# Side-chain choices in a nanobody against an SH3 domain-containing protein

The target is an SH3 domain-containing protein from unclassified Sarcina.

Target sequence: MSEFENNENIINDEELDEVAGGRGSSHHWKTVTCHVQRGYLALRSAPAYKRENELDQIYNGHQFKIRPDKRSGAYVWSKYHGIEGWTNSNYSR

Starting nanobody, numbered sequentially along the chain: QVQLVESGGGLVQAEGSLRLSCLVSGDVSDINMIGWYRQAPGKQREFVARIFYDDRTLYADSVRGRFTISKDNSKKTLYLQMGSLQPEDTAVYYCRLASSREYWGQGTQVTVSS

In silico complex, binder last:
Amino acid sequence: MSEFENNENIINDEELDEVAGGRGSSHHWKTVTCHVQRGYLALRSAPAYKRENELDQIYNGHQFKIRPDKRSGAYVWSKYHGIEGWTNSNYSR
Amino acid sequence: QVQLVESGGGLVQAEGSLRLSCLVSGDVSDINMIGWYRQAPGKQREFVARIFYDDRTLYADSVRGRFTISKDNSKKTLYLQMGSLQPEDTAVYYCRLASSREYWGQGTQVTVSS
């Protein structure tokens, strides 16, 4: 199944991956790996399975980042190649 | 076999302009999810701009208002018009296509002198 995202996302959250010294945040990015049997895992602009909301395609074995604490149903907030959006968490670990 | 070849890089003075091109060749019907990335010496590759099948655009905050992405589907060519260039824009610029799999170009060097 495929999923998508677009929001004029900005590369400002690389700083959030750093170990917090002065930033003190409980929200952080976790690295996960895409696991799909075939096709791709879509990065989506909304937490829904719609072809029109696909923003990128994540292929099996590729790594990306998620916010484990930001979810909507099976979808988790994710970042891939500098763009943020939703991915179906059943296809990553 | 799909190939992406960037061109248009070079040496330019600060506040100058350059136009990059990315020619997509091979067995691909369209360039519906294609964009630009860059990598400066000693830094990680970073997103610059993307254009989608419906012509929506997305820009990194650092280039918004100075760079314009566009494409010509009939020529299978992606463009990046870079204006108001600064030394911090110095990098190798890469074209990336996502079409059933991802494809990357070899890159073109942009050097902005002060």

All structures and binding effects here are computed rather than measured, with a model scoring each interface.

## 1. L58V + R101Y

The starting nanobody is the first baseline. Its Leu58, in CDR2, grazes target Ile83, and Arg101, in CDR3, grazes target Tyr59. Predicted affinity falls with these mutations, and both are dropped.

The model cannot place this candidate reliably. Shorter valine may fail to reach Ile83, but the tyrosine could equally be responsible.

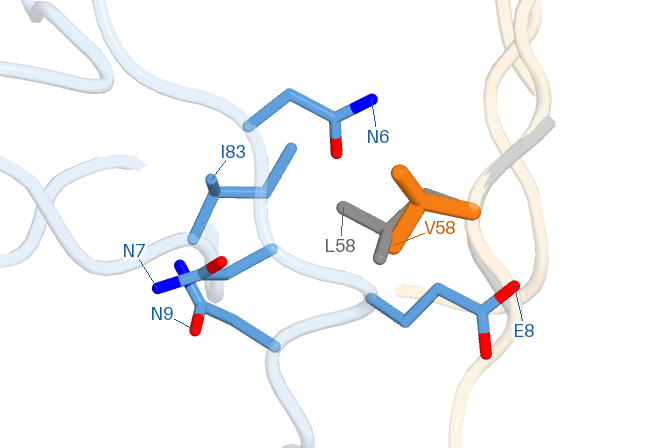
L58V overlaid on the earlier pose near target Ile83 and Asn6 to Asn9, with the old side chain gray, the new one orange and target residues blue. The close-ups each come from a single predicted structure, whose polar contacts are dashed; the description keeps to bonds found in a majority of the models.

## 2. R56Y

Binder Arg56, in CDR2, makes only marginal contact with Glu52 in a target loop. Tyrosine brings a large predicted loss, so arginine stays.

No dependable pose emerges. Positive charge may suit this acidic loop, although so faint a contact hardly explains so large an effect.

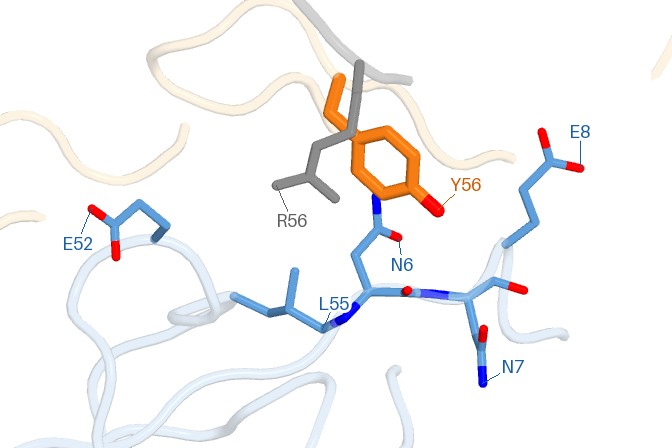
R56Y overlaid on the earlier pose near target Glu52 and Leu55.

## 3. L58M + Y59K + A98S

In CDR2, Leu58 brushes target Ile83, while the binder's Tyr59 has no consistent contact. Ala98, in CDR3, lies lightly against target Gln57 and Tyr59. The candidate is superior by the score and becomes the baseline.

The pose shifts. Met58 packs against target Leu55 and Ile83, hydrophobic strand residues that plausibly suit its flexible chain. Ser98 hydrogen-bonds to target Gln57 and Tyr59, and the backbone of binder Ser99 also bonds to that tyrosine. Lys59 finds no lasting partner. The credit cannot be divided among the mutations.

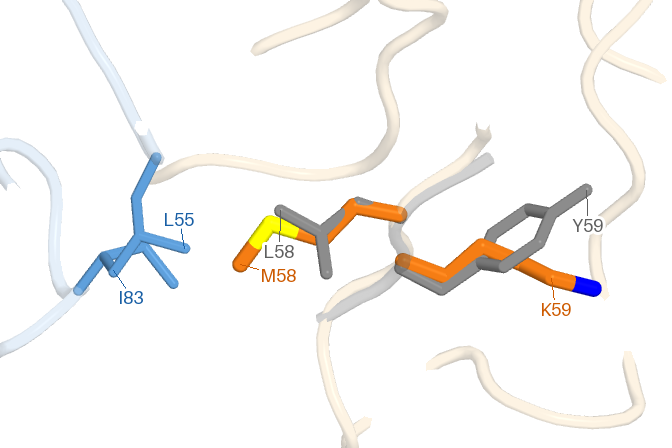
L58M + Y59K near target Leu55 and Ile83, with the old binder overlaid on the new pose.

## 4. Y53W

Tyr53, in CDR2, rests against Arg51 in a target loop. With tryptophan, predicted affinity rises, and the mutation is kept.

Trp53 has the same partner. Its broader ring system probably offers the arginine more packing surface, and perhaps a better cation–π interaction.

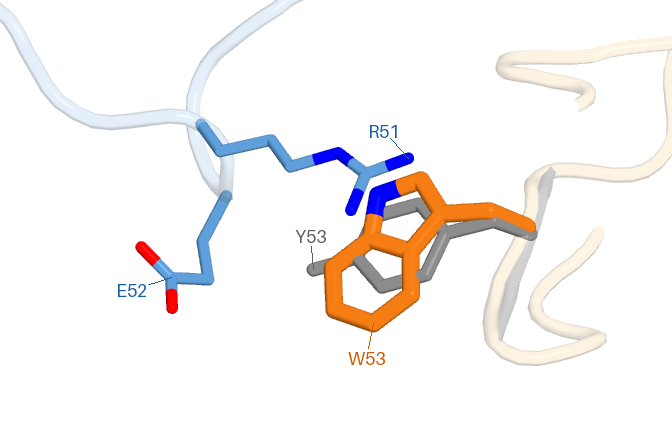
Y53W near target Arg51 and Glu52, with the old binder overlaid on the new pose.

## 5. S98T + R101I

In CDR3, Ser98 hydrogen-bonds to target Gln57 and Tyr59, and Arg101 bonds to that tyrosine through its backbone. The result is a predicted gain, and both mutations carry forward.

Thr98 keeps the Gln57 bond and now packs against the tyrosine, which Ile101 only skims. Threonine's extra methyl may suit the aromatic ring, though its effect is not isolated.

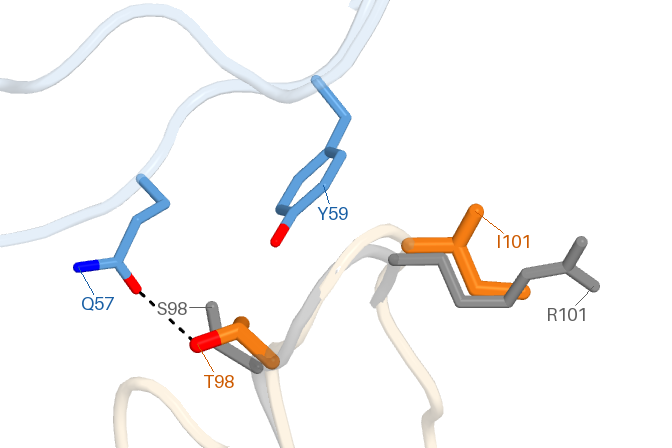
S98T + R101I beside target Gln57 and Tyr59.

## 6. R50G + S100E

Arg50, in CDR2, packs against target Asp56, forms a salt bridge with it and hydrogen-bonds to the backbone of target Leu55. Ser100, in CDR3, just reaches target Gly39 and Tyr59. Predicted affinity rises, making this the new baseline.

Gly50 has no stable contact, but Glu100 forms a salt bridge with target Arg38 and bonds to the Gly39 backbone. Elsewhere, binder Phe52 packs against target Glu54, binder Arg56 bonds to that residue's backbone, and binder Thr98 packs against target Gln57. The new charge pair may drive the gain, or removing Arg50 may let its neighbours settle closer.

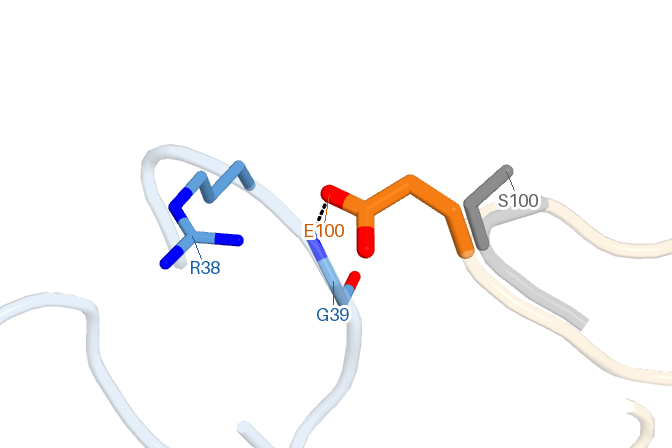
S100E beside target Arg38 and Gly39.

## 7. I31T + R96I

Ile31, in CDR1, grazes target Arg51. Arg96, in CDR3, forms a salt bridge with target Asp56 and bonds to the backbone of target Gln57. This candidate is far inferior by the score and is set aside.

Its pose is uncertain. Isoleucine can make neither of Arg96's polar interactions, so R96I is the likelier cause.

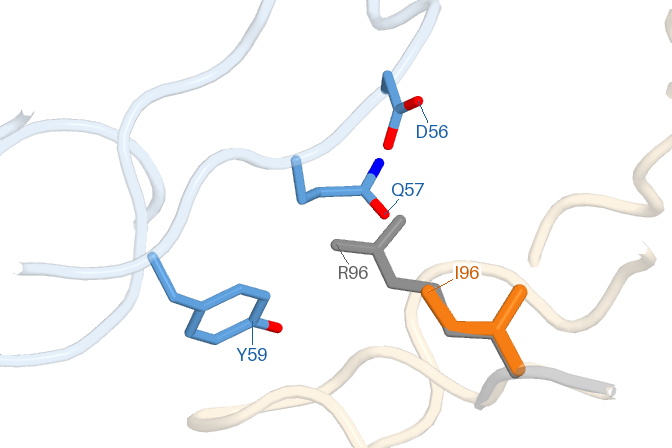
R96I overlaid on the earlier pose near target Asp56, Gln57 and Tyr59.

## 8. R56G + I101D

Binder Arg56 now hydrogen-bonds to the backbone of target Glu52 and Glu54, while binder Ile101 skims target Tyr59. Predicted affinity falls sharply, and the baseline stands.

The model finds no convincing arrangement. Glycine has no side chain to reach the loop, and aspartate adds a negative charge among binder Glu100 and Glu102. Either could be costly.

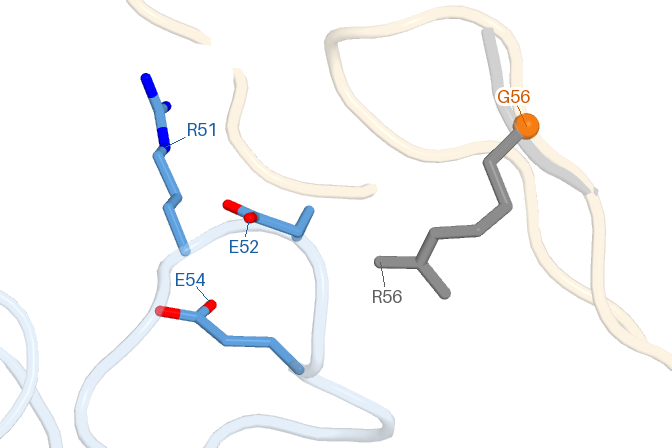
R56G overlaid on the earlier pose near target Arg51, Glu52 and Glu54.

## 9. T98Y + E102Y

In CDR3, Thr98 bonds to target Gln57 and packs against it and target Tyr59. Glu102 packs against the same tyrosine and hydrogen-bonds to target His62. A large predicted loss follows, so neither mutation is kept.

No reliable pose remains. A ring may be too bulky at binder position 98, and tyrosine may be a poor substitute for the carboxylate facing His62.

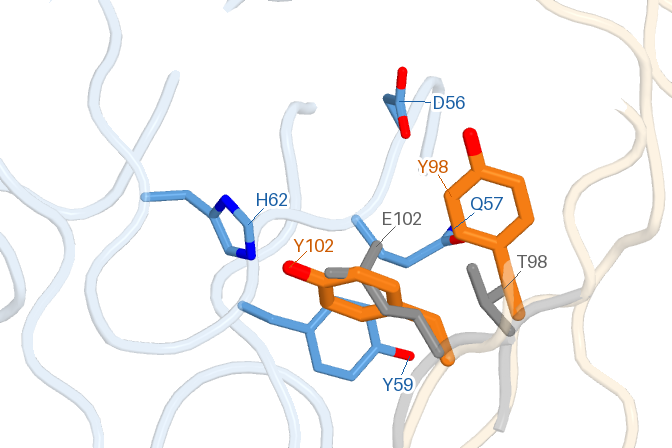
T98Y + E102Y overlaid on the earlier pose near target Asp56, Gln57, Tyr59 and His62.

## 10. R56N

This mutation changes only binder Arg56, which bonds to the backbone of target Glu52 and Glu54. Predicted affinity falls steeply, and arginine is retained.

The complex cannot be modelled with confidence. Asparagine can donate hydrogen bonds but is short and neutral. Together with the tyrosine and glycine candidates, this suggests a need for arginine's reach, its charge or both.

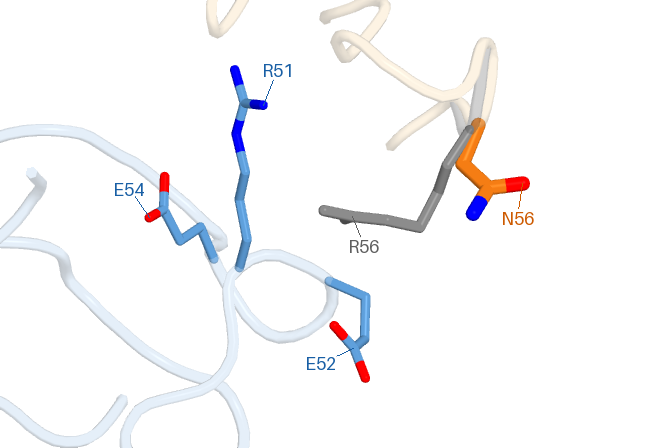
R56N overlaid on the earlier pose near target Arg51, Glu52 and Glu54.

## 11. N32R

Asn32, in CDR1, hydrogen-bonds to target Tyr40 and Arg51 and packs against Tyr40. Predicted affinity is about level, so the baseline keeps asparagine.

Arg32 preserves both interactions with Tyr40, but loses the Arg51 bond and sits close to its positive charge. Repulsion may cancel any benefit from the longer side chain.

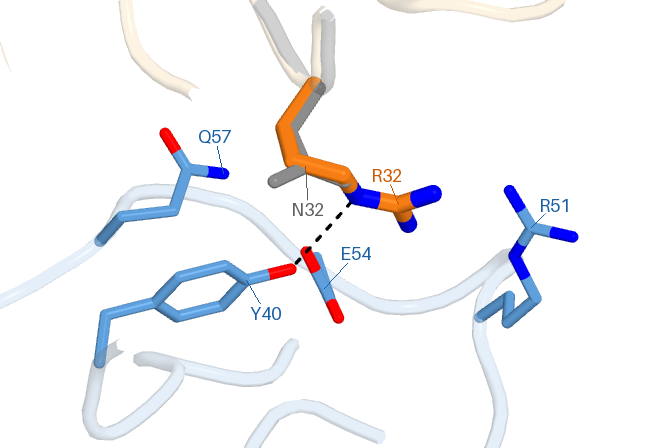
N32R among target Tyr40, Arg51, Glu54 and Gln57.

## 12. F52W + E102R

Phe52, in CDR2, packs against target Glu54 and Leu55, and binder Glu102 contacts target Tyr59 and His62. By the score, the candidate is much inferior, and it is discarded.

Its placement is unresolved. Tryptophan may overfill the space beside Leu55, or the charge reversal may disrupt the bond to His62.

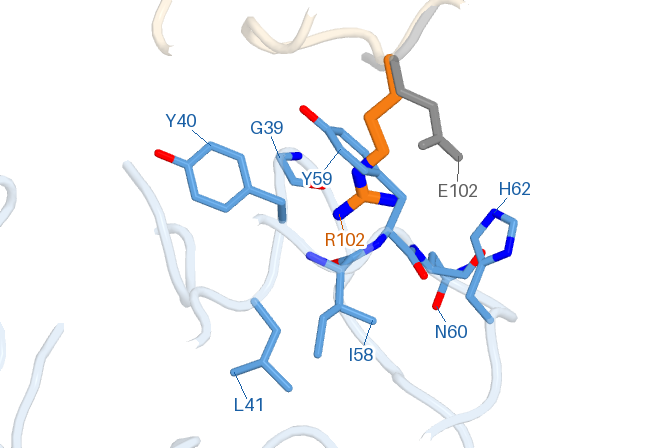
E102R overlaid on the earlier pose near target Tyr40, Tyr59 and His62.

## 13. R96I + E100R

Both CDR3 residues form salt bridges, Arg96 with target Asp56 and Glu100 with target Arg38. They also bond to the target backbone, at Gln57 and Gly39 respectively. The predicted loss is large, leaving the baseline unchanged.

No trustworthy pose is found. Neither salt bridge can survive, and Arg100 would be expected to repel Arg38, but the separate costs are unknown.

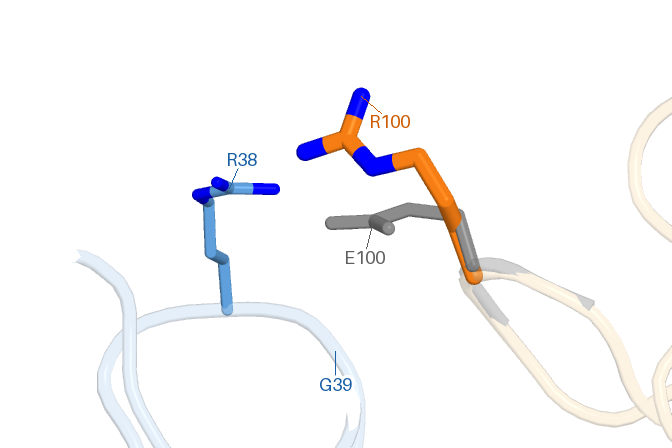
E100R overlaid on the earlier pose near target Arg38 and Gly39.

## 14. S99T + E102G

Binder Ser99 bonds through its backbone to target Tyr59, while binder Glu102 packs against that ring and bonds to target His62. Predicted affinity falls a long way, and the pair is dropped.

The binding mode is again uncertain. Glycine cannot supply Glu102's side-chain contacts, and branched threonine may distort CDR3. Every replacement of Glu102 has brought a predicted loss, though always alongside another mutation.

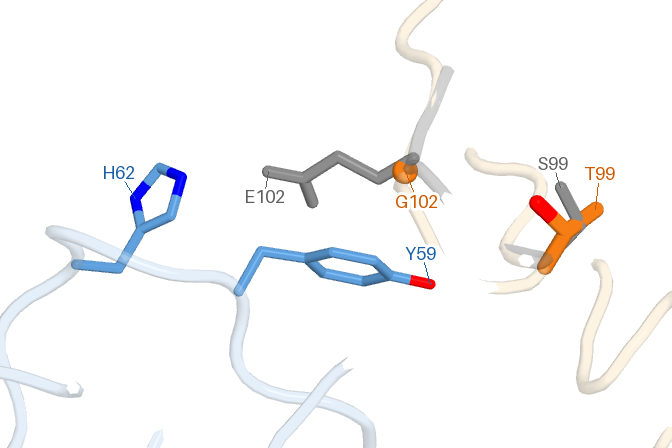
S99T + E102G overlaid on the earlier pose near target Tyr59 and His62.

## 15. S99N

Binder Ser99, with its backbone bond to target Tyr59, now changes alone. The score is essentially unchanged, and serine stays.

Asn99 keeps that bond, probably because it requires no particular side-chain group. Binder Asn32 gains a bond to target Glu54 and the binder Ile101 backbone gains one to target Tyr59, while binder Thr98 stops packing against target Gln57. These shifts may offset each other.

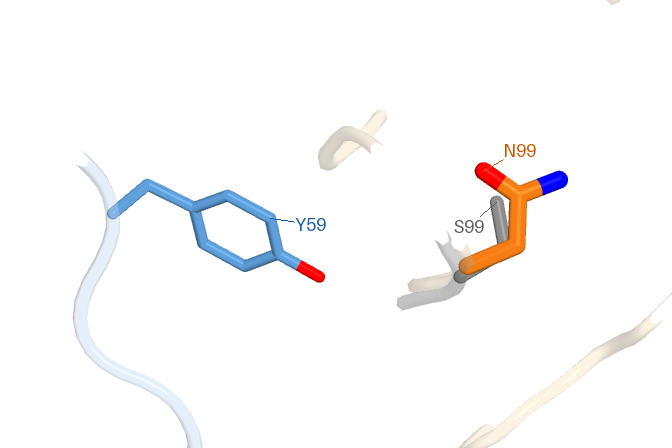
S99N beside target Tyr59.

## 16. F52P + S99G

Binder Phe52 lies against target Glu54 and Leu55, and the backbone of binder Ser99 bonds to target Tyr59. The candidate proves far inferior by the score and is not adopted.

The model settles on no pose. Proline removes the aromatic surface and constrains the CDR2 backbone, while glycine may loosen CDR3. Either could account for the loss.

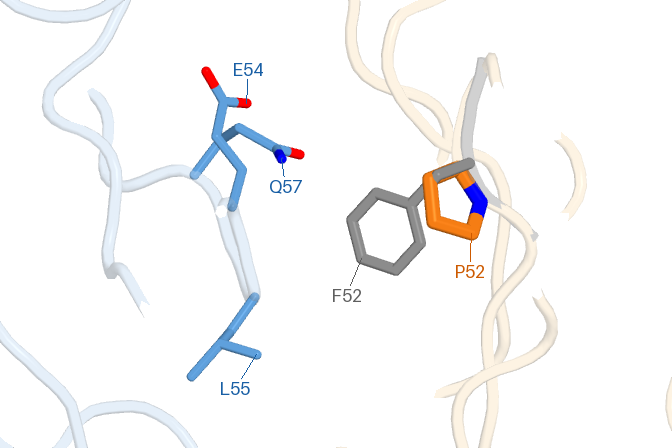
F52P overlaid on the earlier pose near target Glu54, Leu55 and Gln57.

## 17. R96I

Here the only change is to binder Arg96, partner of target Asp56 and the Gln57 backbone. Predicted affinity falls heavily, so Arg96 remains.

No confident pose survives. This mutation alone could therefore explain the losses of candidates 7 and 13, which say little about I31T or E100R. With Arg50 gone, Asp56 probably depends on Arg96 to balance its charge.

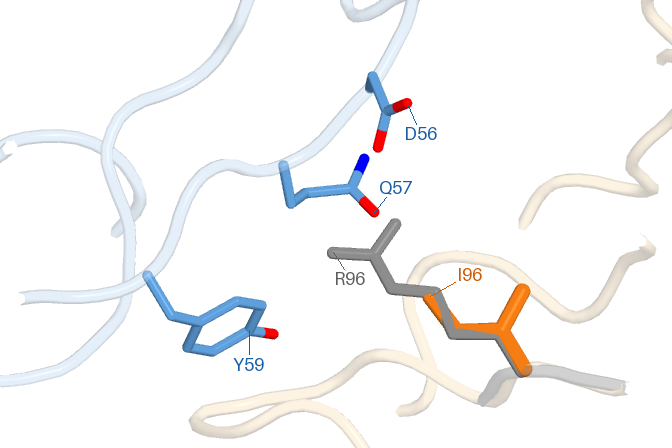
R96I overlaid on the earlier pose near target Asp56, Gln57 and Tyr59.

## 18. M33Q + T98A

Met33, in CDR1, lightly contacts target Asp56 and Gln57. Binder Thr98 bonds to Gln57 and packs against it and target Tyr59. Together the mutations give a predicted gain and form the new baseline.

Ala98, the starting residue restored, keeps the packing but loses the bond. Gln33 now hydrogen-bonds to target Gln57, and binder Arg96 adds a bond to its side chain. These partners may serve the glutamine better than the threonine did, although neither mutation is tested alone.

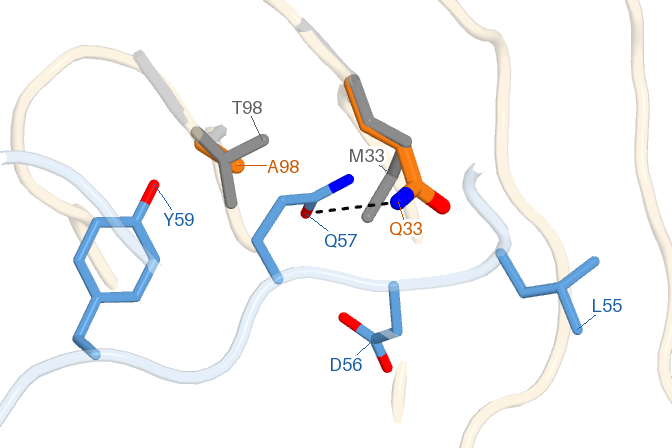
M33Q + T98A beside target Leu55, Asp56, Gln57 and Tyr59.

## 19. D30G + T57I

Neither Asp30, in CDR1, nor Thr57, in CDR2, has a persistent target contact. Predicted affinity holds roughly steady, and the baseline is retained.

Gly30 and Ile57 gain no regular partners either, which likely explains the indifference.

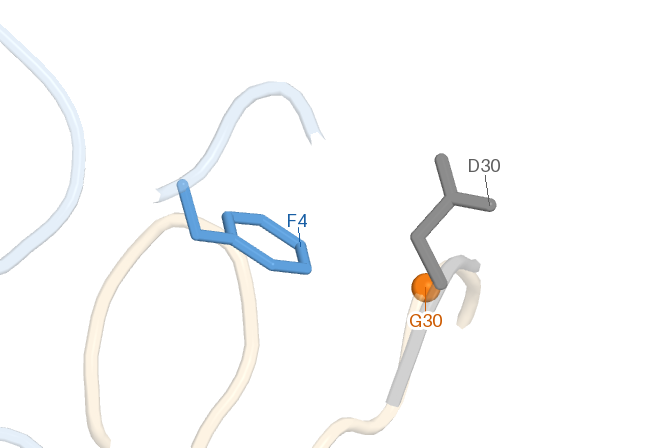
D30G near target Phe4.

## The resulting design

Candidate 18 is the best overall, far superior to the start by the score and with a confidently predicted interface. It carries M33Q + R50G + Y53W + L58M + Y59K + S100E + R101I.

Final sequence: QVQLVESGGGLVQAEGSLRLSCLVSGDVSDINQIGWYRQAPGKQREFVAGIFWDDRTMKADSVRGRFTISKDNSKKTLYLQMGSLQPEDTAVYYCRLASEIEYWGQGTQVTVSS

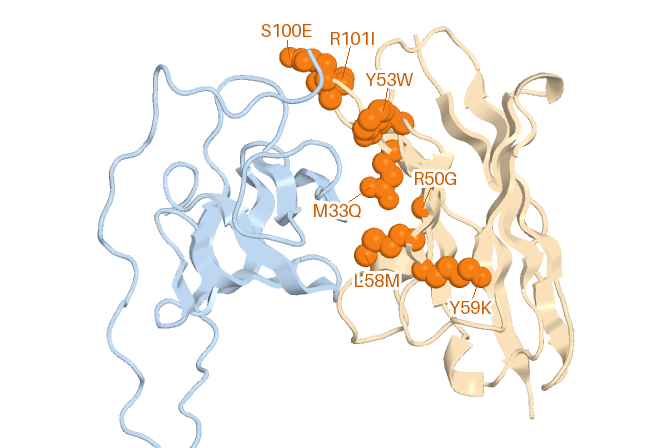
The whole final complex, with the target pale blue, the binder pale orange and side chains that differ from the start as orange spheres.

## What the predictions favor

The clearest preferences are for arginine at binder position 96, facing target Asp56 and Gln57, and at binder position 56, beside the target's acidic Glu52–Glu54 loop. A broad aromatic at binder position 53 also suits target Arg51.

Combined mutations give less certain support to binder Glu100 opposite target Arg38, Glu102 against target Tyr59 and His62, and Gln33 facing target Gln57. They also favor a small side chain at binder position 98, and hydrophobic Phe52 and Met58 over the target's Leu55 and Ile83 patch.

Binder Asn32 engages target Tyr40 and Arg51, and position 99 contributes a backbone bond with either serine or asparagine. The unchanged framework completes the modelled interface: Tyr37, Arg45, Phe47 and Trp104 surround target His81, with Tyr37 also bonding to target Asp56 and Phe47 packing against target Ile83.

The predictions argue against replacing binder Arg56 or Arg96 with neutral residues. More tentatively, they discourage bulk at binder position 98, substitution of Phe52 or Glu102, and positive charge facing target Arg38.